A glutamate on one of the target's strands stood out at this site, its side chain surrounded by the binder's CDR2 loop. The target was a peptidase A2 domain-containing protein from a Chloroflexota bacterium, and the binder a 125-residue nanobody, numbered sequentially along the chain. All structures and binding effects here were computed, and none has been tested experimentally.

Target sequence: MGRPRVRVAVRLPSLGEETIVDFVVDTGADRTLIHGRDRSRFASEAVRTGSGLAARARVSGISGTPAPYAVEDAEYIFEEDDGALWSLAGDVHVALDVAAPGVPSLLGRDVLDRVLFCISAEEITLEW

Starting nanobody: QVQLQESGGGLVQAGGSLRLSCAASGGTLSNYPVGWFRQAPGKEREFVAASSWAGALRYYADSVRGRFTISRDNAKNTVYLEMNSLKPEDTAVYYCAANPRLEGPYRNPENYDFWGQGTQVTVSS

The two are predicted to dock like this:
Amino acid sequence: MGRPRVRVAVRLPSLGEETIVDFVVDTGADRTLIHGRDRSRFASEAVRTGSGLAARARVSGISGTPAPYAVEDAEYIFEEDDGALWSLAGDVHVALDVAAPGVPSLLGRDVLDRVLFCISAEEITLEW
Amino acid sequence: QVQLQESGGGLVQAGGSLRLSCAASGGTLSNYPVGWFRQAPGKEREFVAASSWAGALRYYADSVRGRFTISRDNAKNTVYLEMNSLKPEDTAVYYCAANPRLEGPYRNPENYDFWGQGTQVTVSS
């Protein structure tokens, strides 16, 4: 009924930060993206403002115009329906443009392809 | 390299409470997911509880849900397991474990690289 959403804890190990992100599941997105509203949930000002982030990329968003993103090492922690936890490591693209329109955070194929494989092996179910 | 030391075990009557501590040295626990496991004589080590780095997510075995609480005190570099409404079936050696690069199920002890030496909990009826 709406777009599938999943709550995932995301940790940025180089910054020692963790927060829960309410991702839209987007099988059409190549990369997992954190956008401003979810970025503002991190405790450190460096993450909230983007000033302490380690790397940058440019990503064409919904508008088609490339926008700047930091690329951070990330750990994704998933909660199954029964409360079981499991995790995987990867990276995440964190939006640097604080003036960007209200675009939701997206869980893209870079994570989804690994999650679906692990889910089949472990009988993990994503809620959406 | 992180070293873990459990404390707080002991003998307690059924229905009683204990708080176990897992103190770390040589590393910062806020960088580690932490799990608590237990092992009774002649049994396999079983999962008790786990916490993500900042405690945003916590997971409990069904047998302890509602009775046990995992928590963190980063200022003391320590993780706790509060155990309430203890039963004789909770009698075991309790271990804390950590892995800064944990991938896979948190309930699987093979996913944890660093282990404490254990603390005995004995619940009498």

That glutamate was Glu18. Nearby, CDR1 met target Arg11, while CDR3 ran along the target strand from Leu85 to Ala89. Each variant was made from, and compared with, the best design so far.

## Variant 1: Ser30Gly, Ser52Arg

The backbone of binder Ser30 hydrogen-bonded to target Arg11, and Ser52 to target Glu18. With Ser30Gly and Ser52Arg, predicted affinity slipped, and the starting design stayed. No reliable pose emerged. Arginine complements glutamate in charge but may have been too long here, although the glycine could also have contributed.

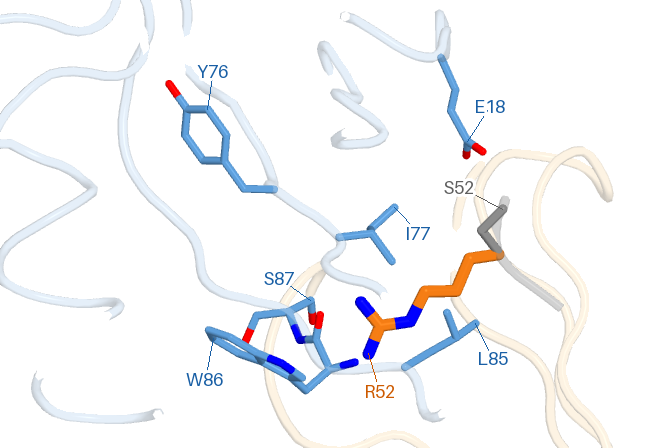
Ser52Arg laid onto the earlier pose near target Glu18, Ile77 and Leu85, with the old side chain gray, the new one orange and target residues blue. Here and below, any dashes link polar atoms that lie close in one sampled model; only those that persist from model to model count as bonds in the text.

## Variant 2: Ala56Ser, Leu57Phe

Binder Ala56 lay against target Glu18 and bonded to it through the backbone, while Leu57 rested on target Ala9, Ile77 and Leu85. Given Ala56Ser and Leu57Phe, the nanobody was expected to bind worse, so both were dropped. The model could not place it confidently. Added polarity at 56 or a rigid ring at 57 may have spoiled the fit.

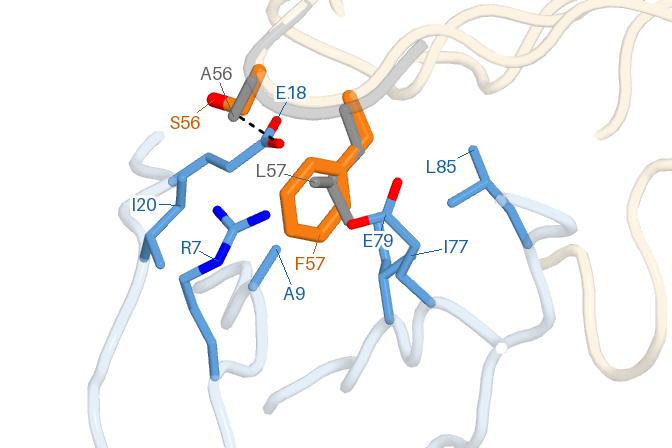
Leu57Phe and Ala56Ser beside target Ala9, Glu18, Ile77 and Leu85.

## Variant 3: Trp53Tyr

Binder Trp53 touched target Arg11, Glu18 and Glu75, with a backbone hydrogen bond to Glu18. After Trp53Tyr, predicted binding improved, making this the best design so far. Tyrosine kept the backbone bond, packed against Arg11, Glu75 and Ile77, and hydrogen-bonded to Glu75. A smaller ring with a polar tip probably suited these charged surroundings better.

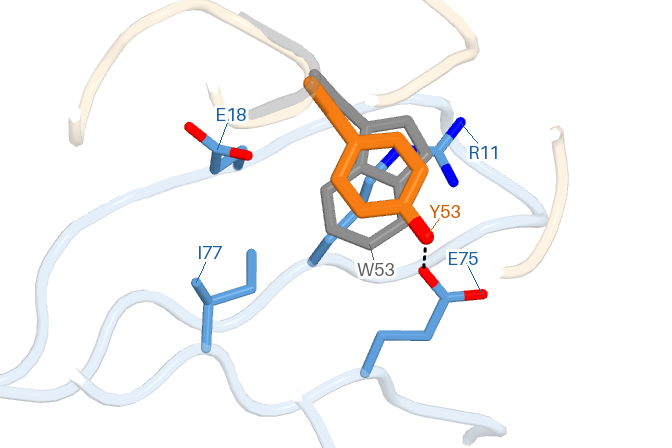
Trp53Tyr among target Arg11, Glu18, Glu75 and Ile77.

## Variant 4: Gly55Tyr, Leu57Trp, Tyr106Leu

Binder Gly55 grazed target Glu18, and Leu57 occupied its hydrophobic patch. Tyr106 paired backbones with target Leu85 and lay against Leu85 and Trp86. Swapping in Gly55Tyr, Leu57Trp and Tyr106Leu left a far weaker predicted binder, which was discarded. It had no dependable pose. The large rings may have crowded CDR2, but their effect could not be separated from losing Tyr106.

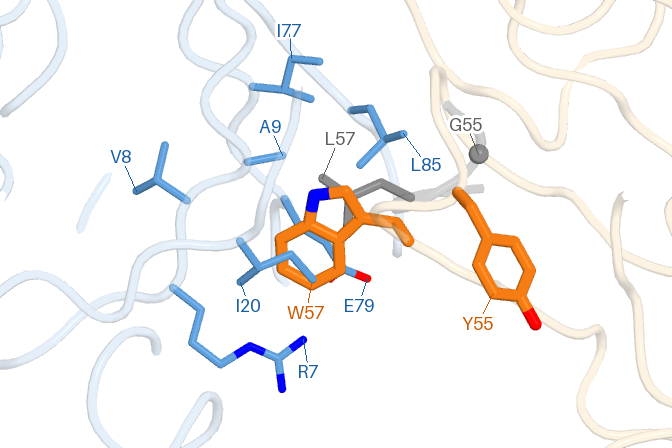
Leu57Trp and Gly55Tyr near target Ala9, Ile20, Ile77 and Leu85.

## Variant 5: Ser52Thr

Binder Ser52 hydrogen-bonded to target Glu18. With Ser52Thr included, computed binding closely tracked the best design so far, and serine stayed. Threonine preserved the bond and reached target Ile77. Binder Leu57 meanwhile exchanged Ile77 for target Ile20 and Glu79, so packing seemed more redistributed than improved.

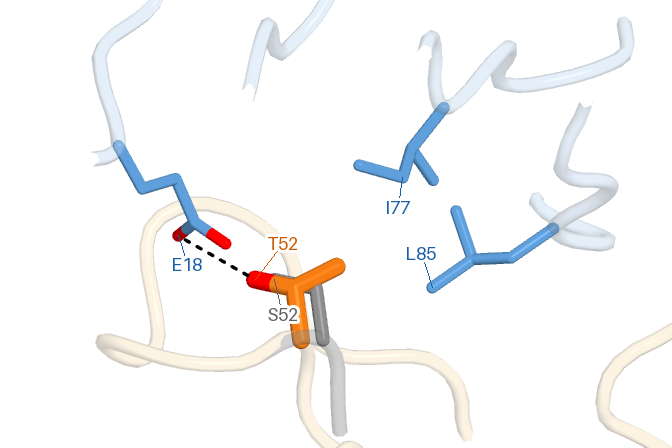
Ser52Thr with target Glu18, Ile77 and Leu85.

## Variant 6: Tyr53Leu, Gly55Asn, Tyr59Val

Binder Tyr53 bonded to target Glu18 and Glu75, Gly55 skimmed Glu18, and Tyr59 covered target Gly83, Ala84 and Leu85. Together, Tyr53Leu, Gly55Asn and Tyr59Val were a major predicted setback and were not kept. Without a trustworthy pose, contacts could not explain the loss.

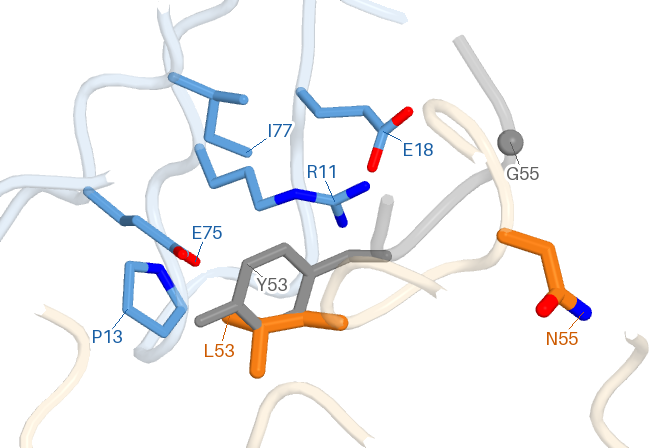
Tyr53Leu and Gly55Asn near target Arg11, Glu18 and Glu75.

## Variant 7: Tyr59Ile, Glu103Val

Binder Tyr59 lay over target Gly83 to Leu85. Glu103 touched target Leu88 and Ala89, bonded to the Ala89 backbone and formed a salt bridge with target Arg114. With Tyr59Ile and Glu103Val, modelled affinity fell sharply, and the pair was rejected. The pose was uncertain. Valine cannot make Glu103's polar side-chain interactions, a plausible cost, though isoleucine may have shared responsibility.

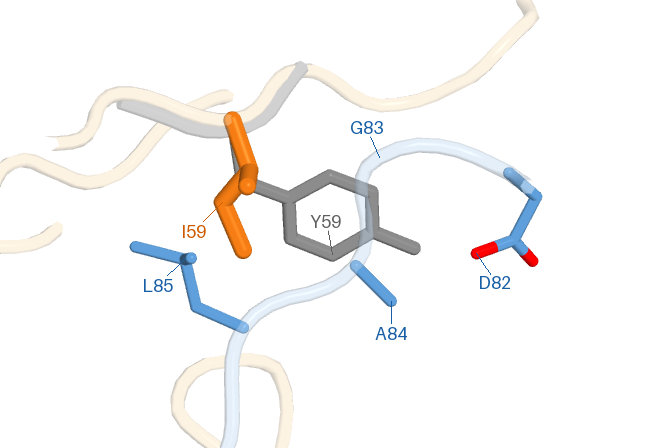
Tyr59Ile beside target Asp82, Gly83, Ala84 and Leu85.

## Variant 8: Leu57Lys

Binder Leu57 nestled among target Ala9, Ile77 and Leu85. Given Leu57Lys alone, the nanobody was predicted to bind far worse, so leucine stayed. No convincing pose was found. Putting a charge into this nonpolar patch would probably strip water from it without compensation.

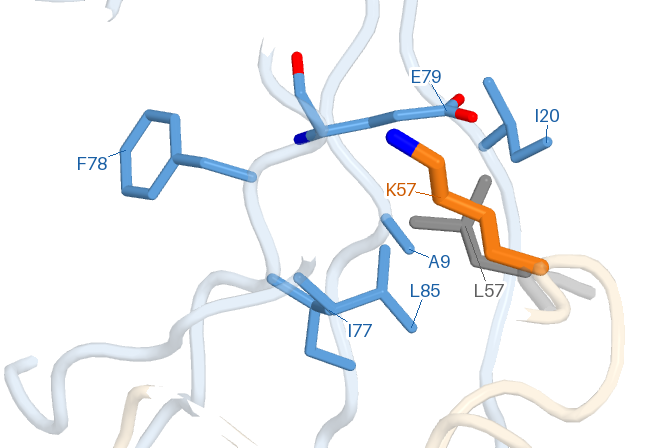
Leu57Lys laid onto the earlier pose near target Ala9, Ile77, Glu79 and Leu85.

## Variant 9: Ala54Leu, Tyr59Thr

Binder Ala54 touched target Glu18 and bonded to it through the backbone, while Tyr59 covered target Gly83 to Leu85. After Ala54Leu and Tyr59Thr, computed binding improved, and both were carried forward.

Leu54 extended its packing to target Glu17. Thr59 still touched Leu85 and hydrogen-bonded to the Gly83 backbone, which the valine and isoleucine side chains tried earlier could not do. Binder Gly55 also gained a backbone bond to Glu18, while Tyr106 reached target Ile77 and Arg107 reached target Ala84. Either mutation, or both, could have driven the gain.

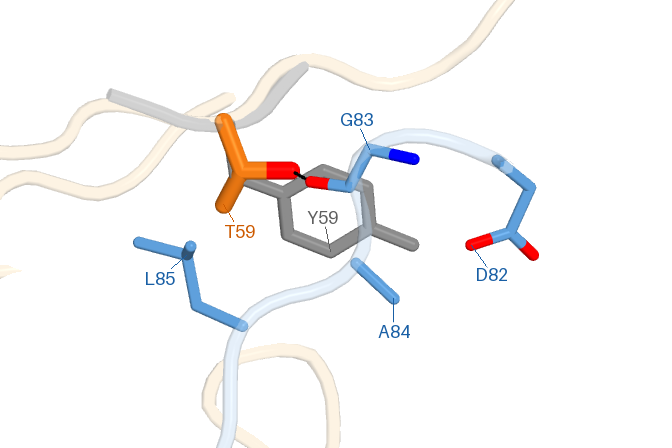
Tyr59Thr beside target Gly83, Ala84 and Leu85.

## Variant 10: Tyr53Phe, Glu103Tyr, Tyr106Ile

Binder Tyr53 now rested on target Arg11, Glu75 and Ile77, Glu103 bonded to the target Ala89 backbone, and Tyr106 lay on target Ile77 and Leu85. Swapping in Tyr53Phe, Glu103Tyr and Tyr106Ile gave a much weaker predicted binder, which was set aside. Phe53 and Ile106 largely kept those contacts, but Tyr103 shifted to target Ser87, Leu88 and Cys118, and binder Leu102 lost its backbone bond to Ser87. This CDR3 rearrangement may have been costly.

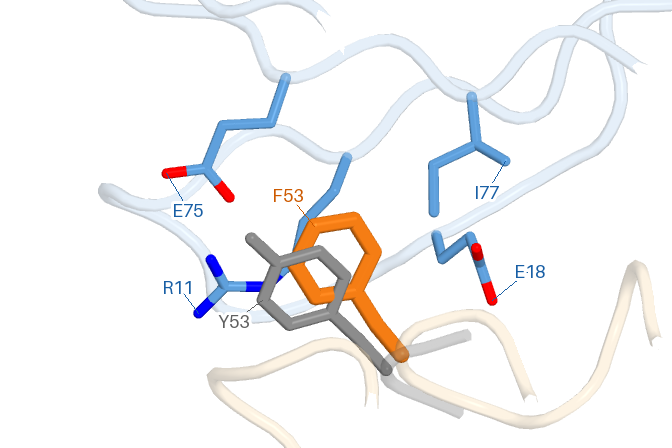
Tyr53Phe among target Arg11, Glu18, Glu75 and Ile77.

## Variant 11: Ser52Thr, Tyr53Gly, Ala56Val

Binder Ser52, Tyr53 and Ala56 all bonded to target Glu18. Tyr53 also covered target Arg11, Glu75 and Ile77, and Ala56 touched target Ile20. With Ser52Thr, Tyr53Gly and Ala56Val, the nanobody was expected to outbind the best design so far, and replaced it.

The Glu18 bonds survived, Thr52 reached Ile77, and Val56 lay against Glu18 and Ile20. The ring's packing vanished, but binder Asn31 gained a backbone bond to Arg11, a bond to the target Pro13 backbone and contact with target Gly16. Removing the ring may have let CDR1 settle closer.

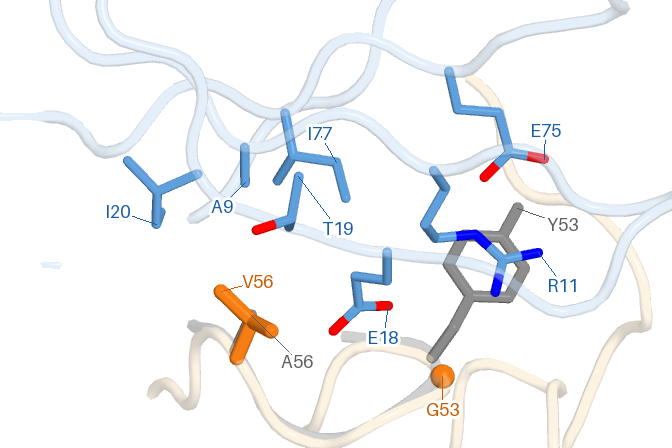
Ala56Val and Tyr53Gly near target Arg11, Glu18, Ile20 and Ile77.

## Variant 12: Gly53Trp

Binder Gly53 offered only its backbone bond to target Glu18. Introduced here, Gly53Trp was a predicted setback, and glycine stayed. Tryptophan packed against target Arg11, Glu75 and Ile77, but binder Asn31 lost its recently gained contacts. Bulk at 53 apparently cost more in CDR1 than it returned locally, consistent with tyrosine's earlier advantage over tryptophan.

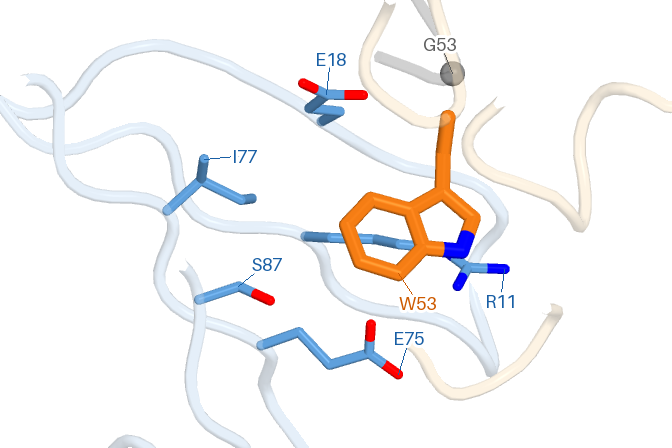
Gly53Trp among target Arg11, Glu18, Glu75 and Ile77.

## Variant 13: Pro33Tyr, Arg58Trp

Binder Pro33 rested on target Arg11, and Arg58 only brushed target Leu85. With Pro33Tyr and Arg58Trp, predicted affinity dropped steeply, and neither was kept. Trp58 stayed peripheral, while Tyr33 engaged target Arg11, Glu75 and Ile77, much as Tyr53 had. Binder Asn31 lost target Pro13 and Gly16, and Arg101 lost its salt bridge with target Asp73. A ring in this space may again have displaced useful contacts.

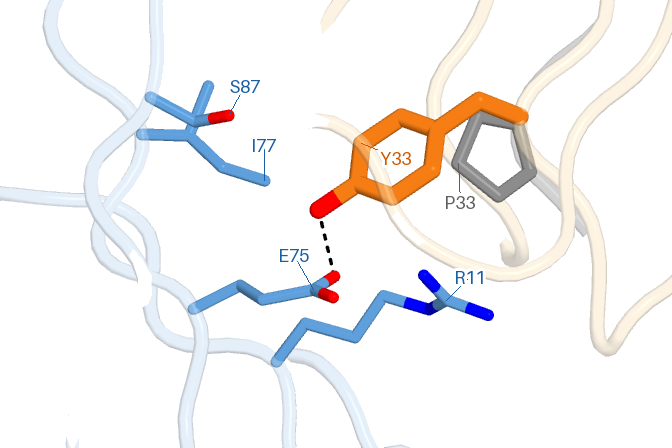
Pro33Tyr beside target Arg11, Glu75 and Ile77.

## Variant 14: Asn31Ser, Thr59Val, Tyr106Arg

Binder Asn31 bonded to target Arg11 and Pro13, Thr59 bonded to target Gly83, and Tyr106 lay on target Ile77 and Leu85. Given Asn31Ser, Thr59Val and Tyr106Arg, the nanobody was predicted to bind far worse, and the variant was dropped. It could not be positioned reliably. Shortening 31, removing the hydroxyl at 59 and putting charge at 106 were all plausible causes.

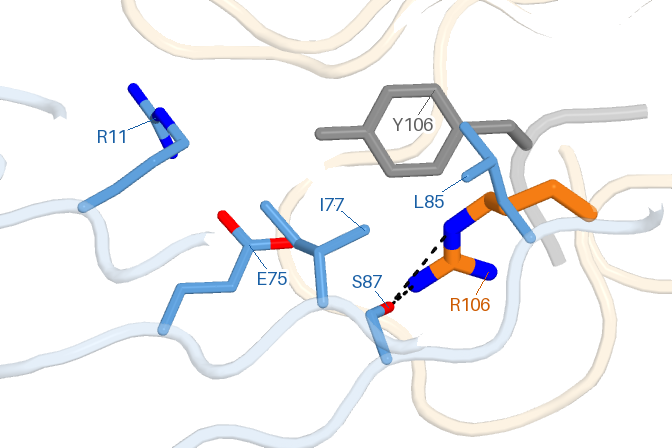
Tyr106Arg near target Glu75, Ile77 and Leu85.

## Variant 15: Leu54Phe, Arg58Lys

Binder Leu54 lay against target Glu17 and Glu18, with Arg58 at the edge of target Leu85. After Leu54Phe and Arg58Lys, modelled binding deteriorated, so both were left out. Phe54 kept leucine's contacts and added target Gly16, while Lys58 remained marginal. The contacts did not account for the decline.

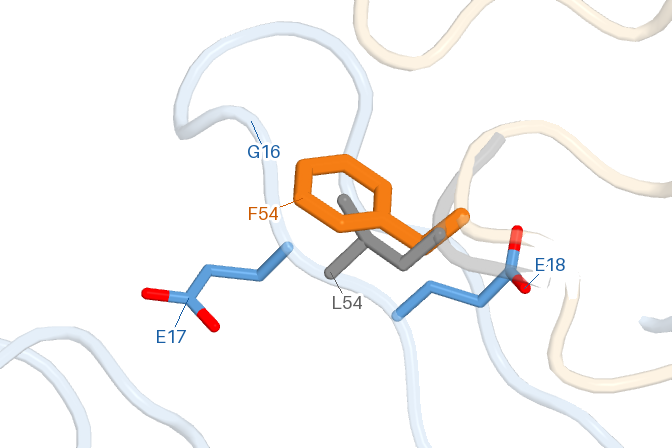
Leu54Phe against target Gly16, Glu17 and Glu18.

## Variant 16: Leu57Phe, Arg101Leu, Arg107Tyr

Binder Leu57 sat on target Ala9, Ile77 and Leu85. Arg101 touched target Pro13 and paired with target Asp73, and Arg107 touched target Ala84. Swapping in Leu57Phe, Arg101Leu and Arg107Tyr left a weaker predicted binder, which was not retained. Phe57 traded Ile77 for target Ile20, Leu101 touched target Pro13, Glu75 and Ala89, and Tyr107 kept Ala84. The missing salt bridge and altered fit at 57 were both reasonable suspects.

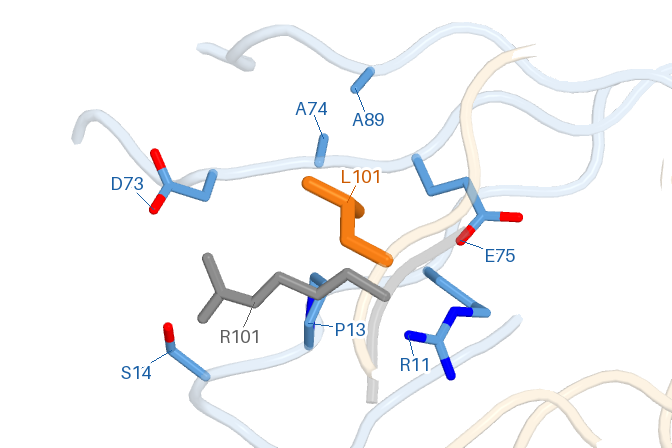
Arg101Leu near target Pro13, Asp73, Glu75 and Ala89.

## Variant 17: Pro105Ser, Tyr106Ala

Binder Pro105 skirted target Leu85 and Trp86, while Tyr106 covered target Ile77 and Leu85. With Pro105Ser and Tyr106Ala, the nanobody was expected to fall far short of the best design so far, and was discarded. Ser105 remained peripheral, and Ala106 kept its backbone pairing with Leu85 but lost Ile77. Binder Asn31 and Arg101 lost their hold on target Pro13, and Gly55 its bond to target Glu18. Losing the ring, the proline's rigidity or both may have loosened the wider interface.

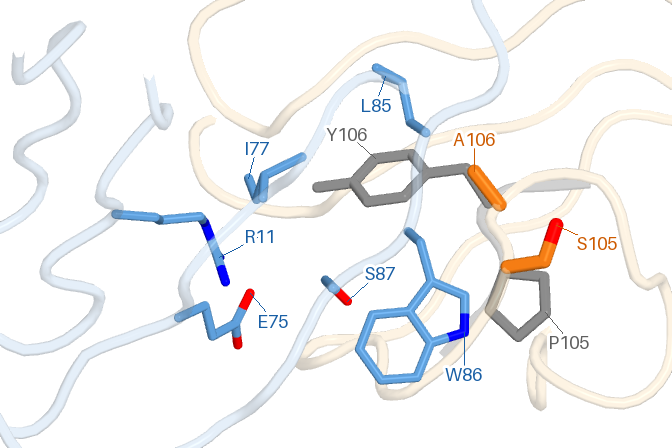
Tyr106Ala and Pro105Ser near target Ile77, Leu85 and Trp86.

## What the predictions favored

The best design overall was variant 11, carrying Ser52Thr, Trp53Gly, Ala54Leu, Ala56Val and Tyr59Thr relative to the start. It had a confidently modelled interface and was predicted to bind far better than the starting nanobody.

Final nanobody: QVQLQESGGGLVQAGGSLRLSCAASGGTLSNYPVGWFRQAPGKEREFVAASTGLGVLRTYADSVRGRFTISRDNAKNTVYLEMNSLKPEDTAVYYCAANPRLEGPYRNPENYDFWGQGTQVTVSS

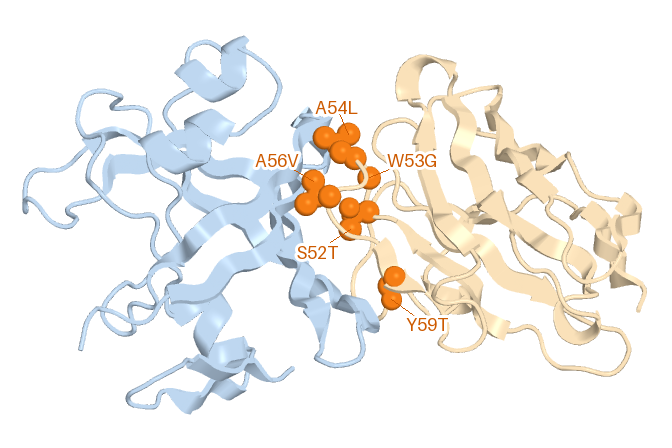
The final complex, with the target pale blue, the binder pale orange and side chains differing from the start as orange spheres.

The predictions favored a CDR2 that held target Glu18 with a small hydroxyl side chain at binder 52 and the backbone of 53 to 56. Glycine at 53 appeared to leave room for binder Asn31 to engage target Arg11 and Pro13. Leucine at 57 suited the patch of target Ala9, Ile77 and Leu85. Moderate aliphatic groups at 54 and 56 and threonine at 59 were also favored, though only tested in combinations.

In CDR3, the favored arrangement paired backbones with target Leu85 and Ser87, laid Tyr106 over Ile77 and Leu85, and matched binder Arg101 to target Asp73 and binder Glu103 to target Arg114. The clearest things to avoid were a positive charge at 57 and tryptophan at 53. Combined mutations argued more tentatively against rings at 33 or 57 and against replacing Arg101, Glu103 or Tyr106.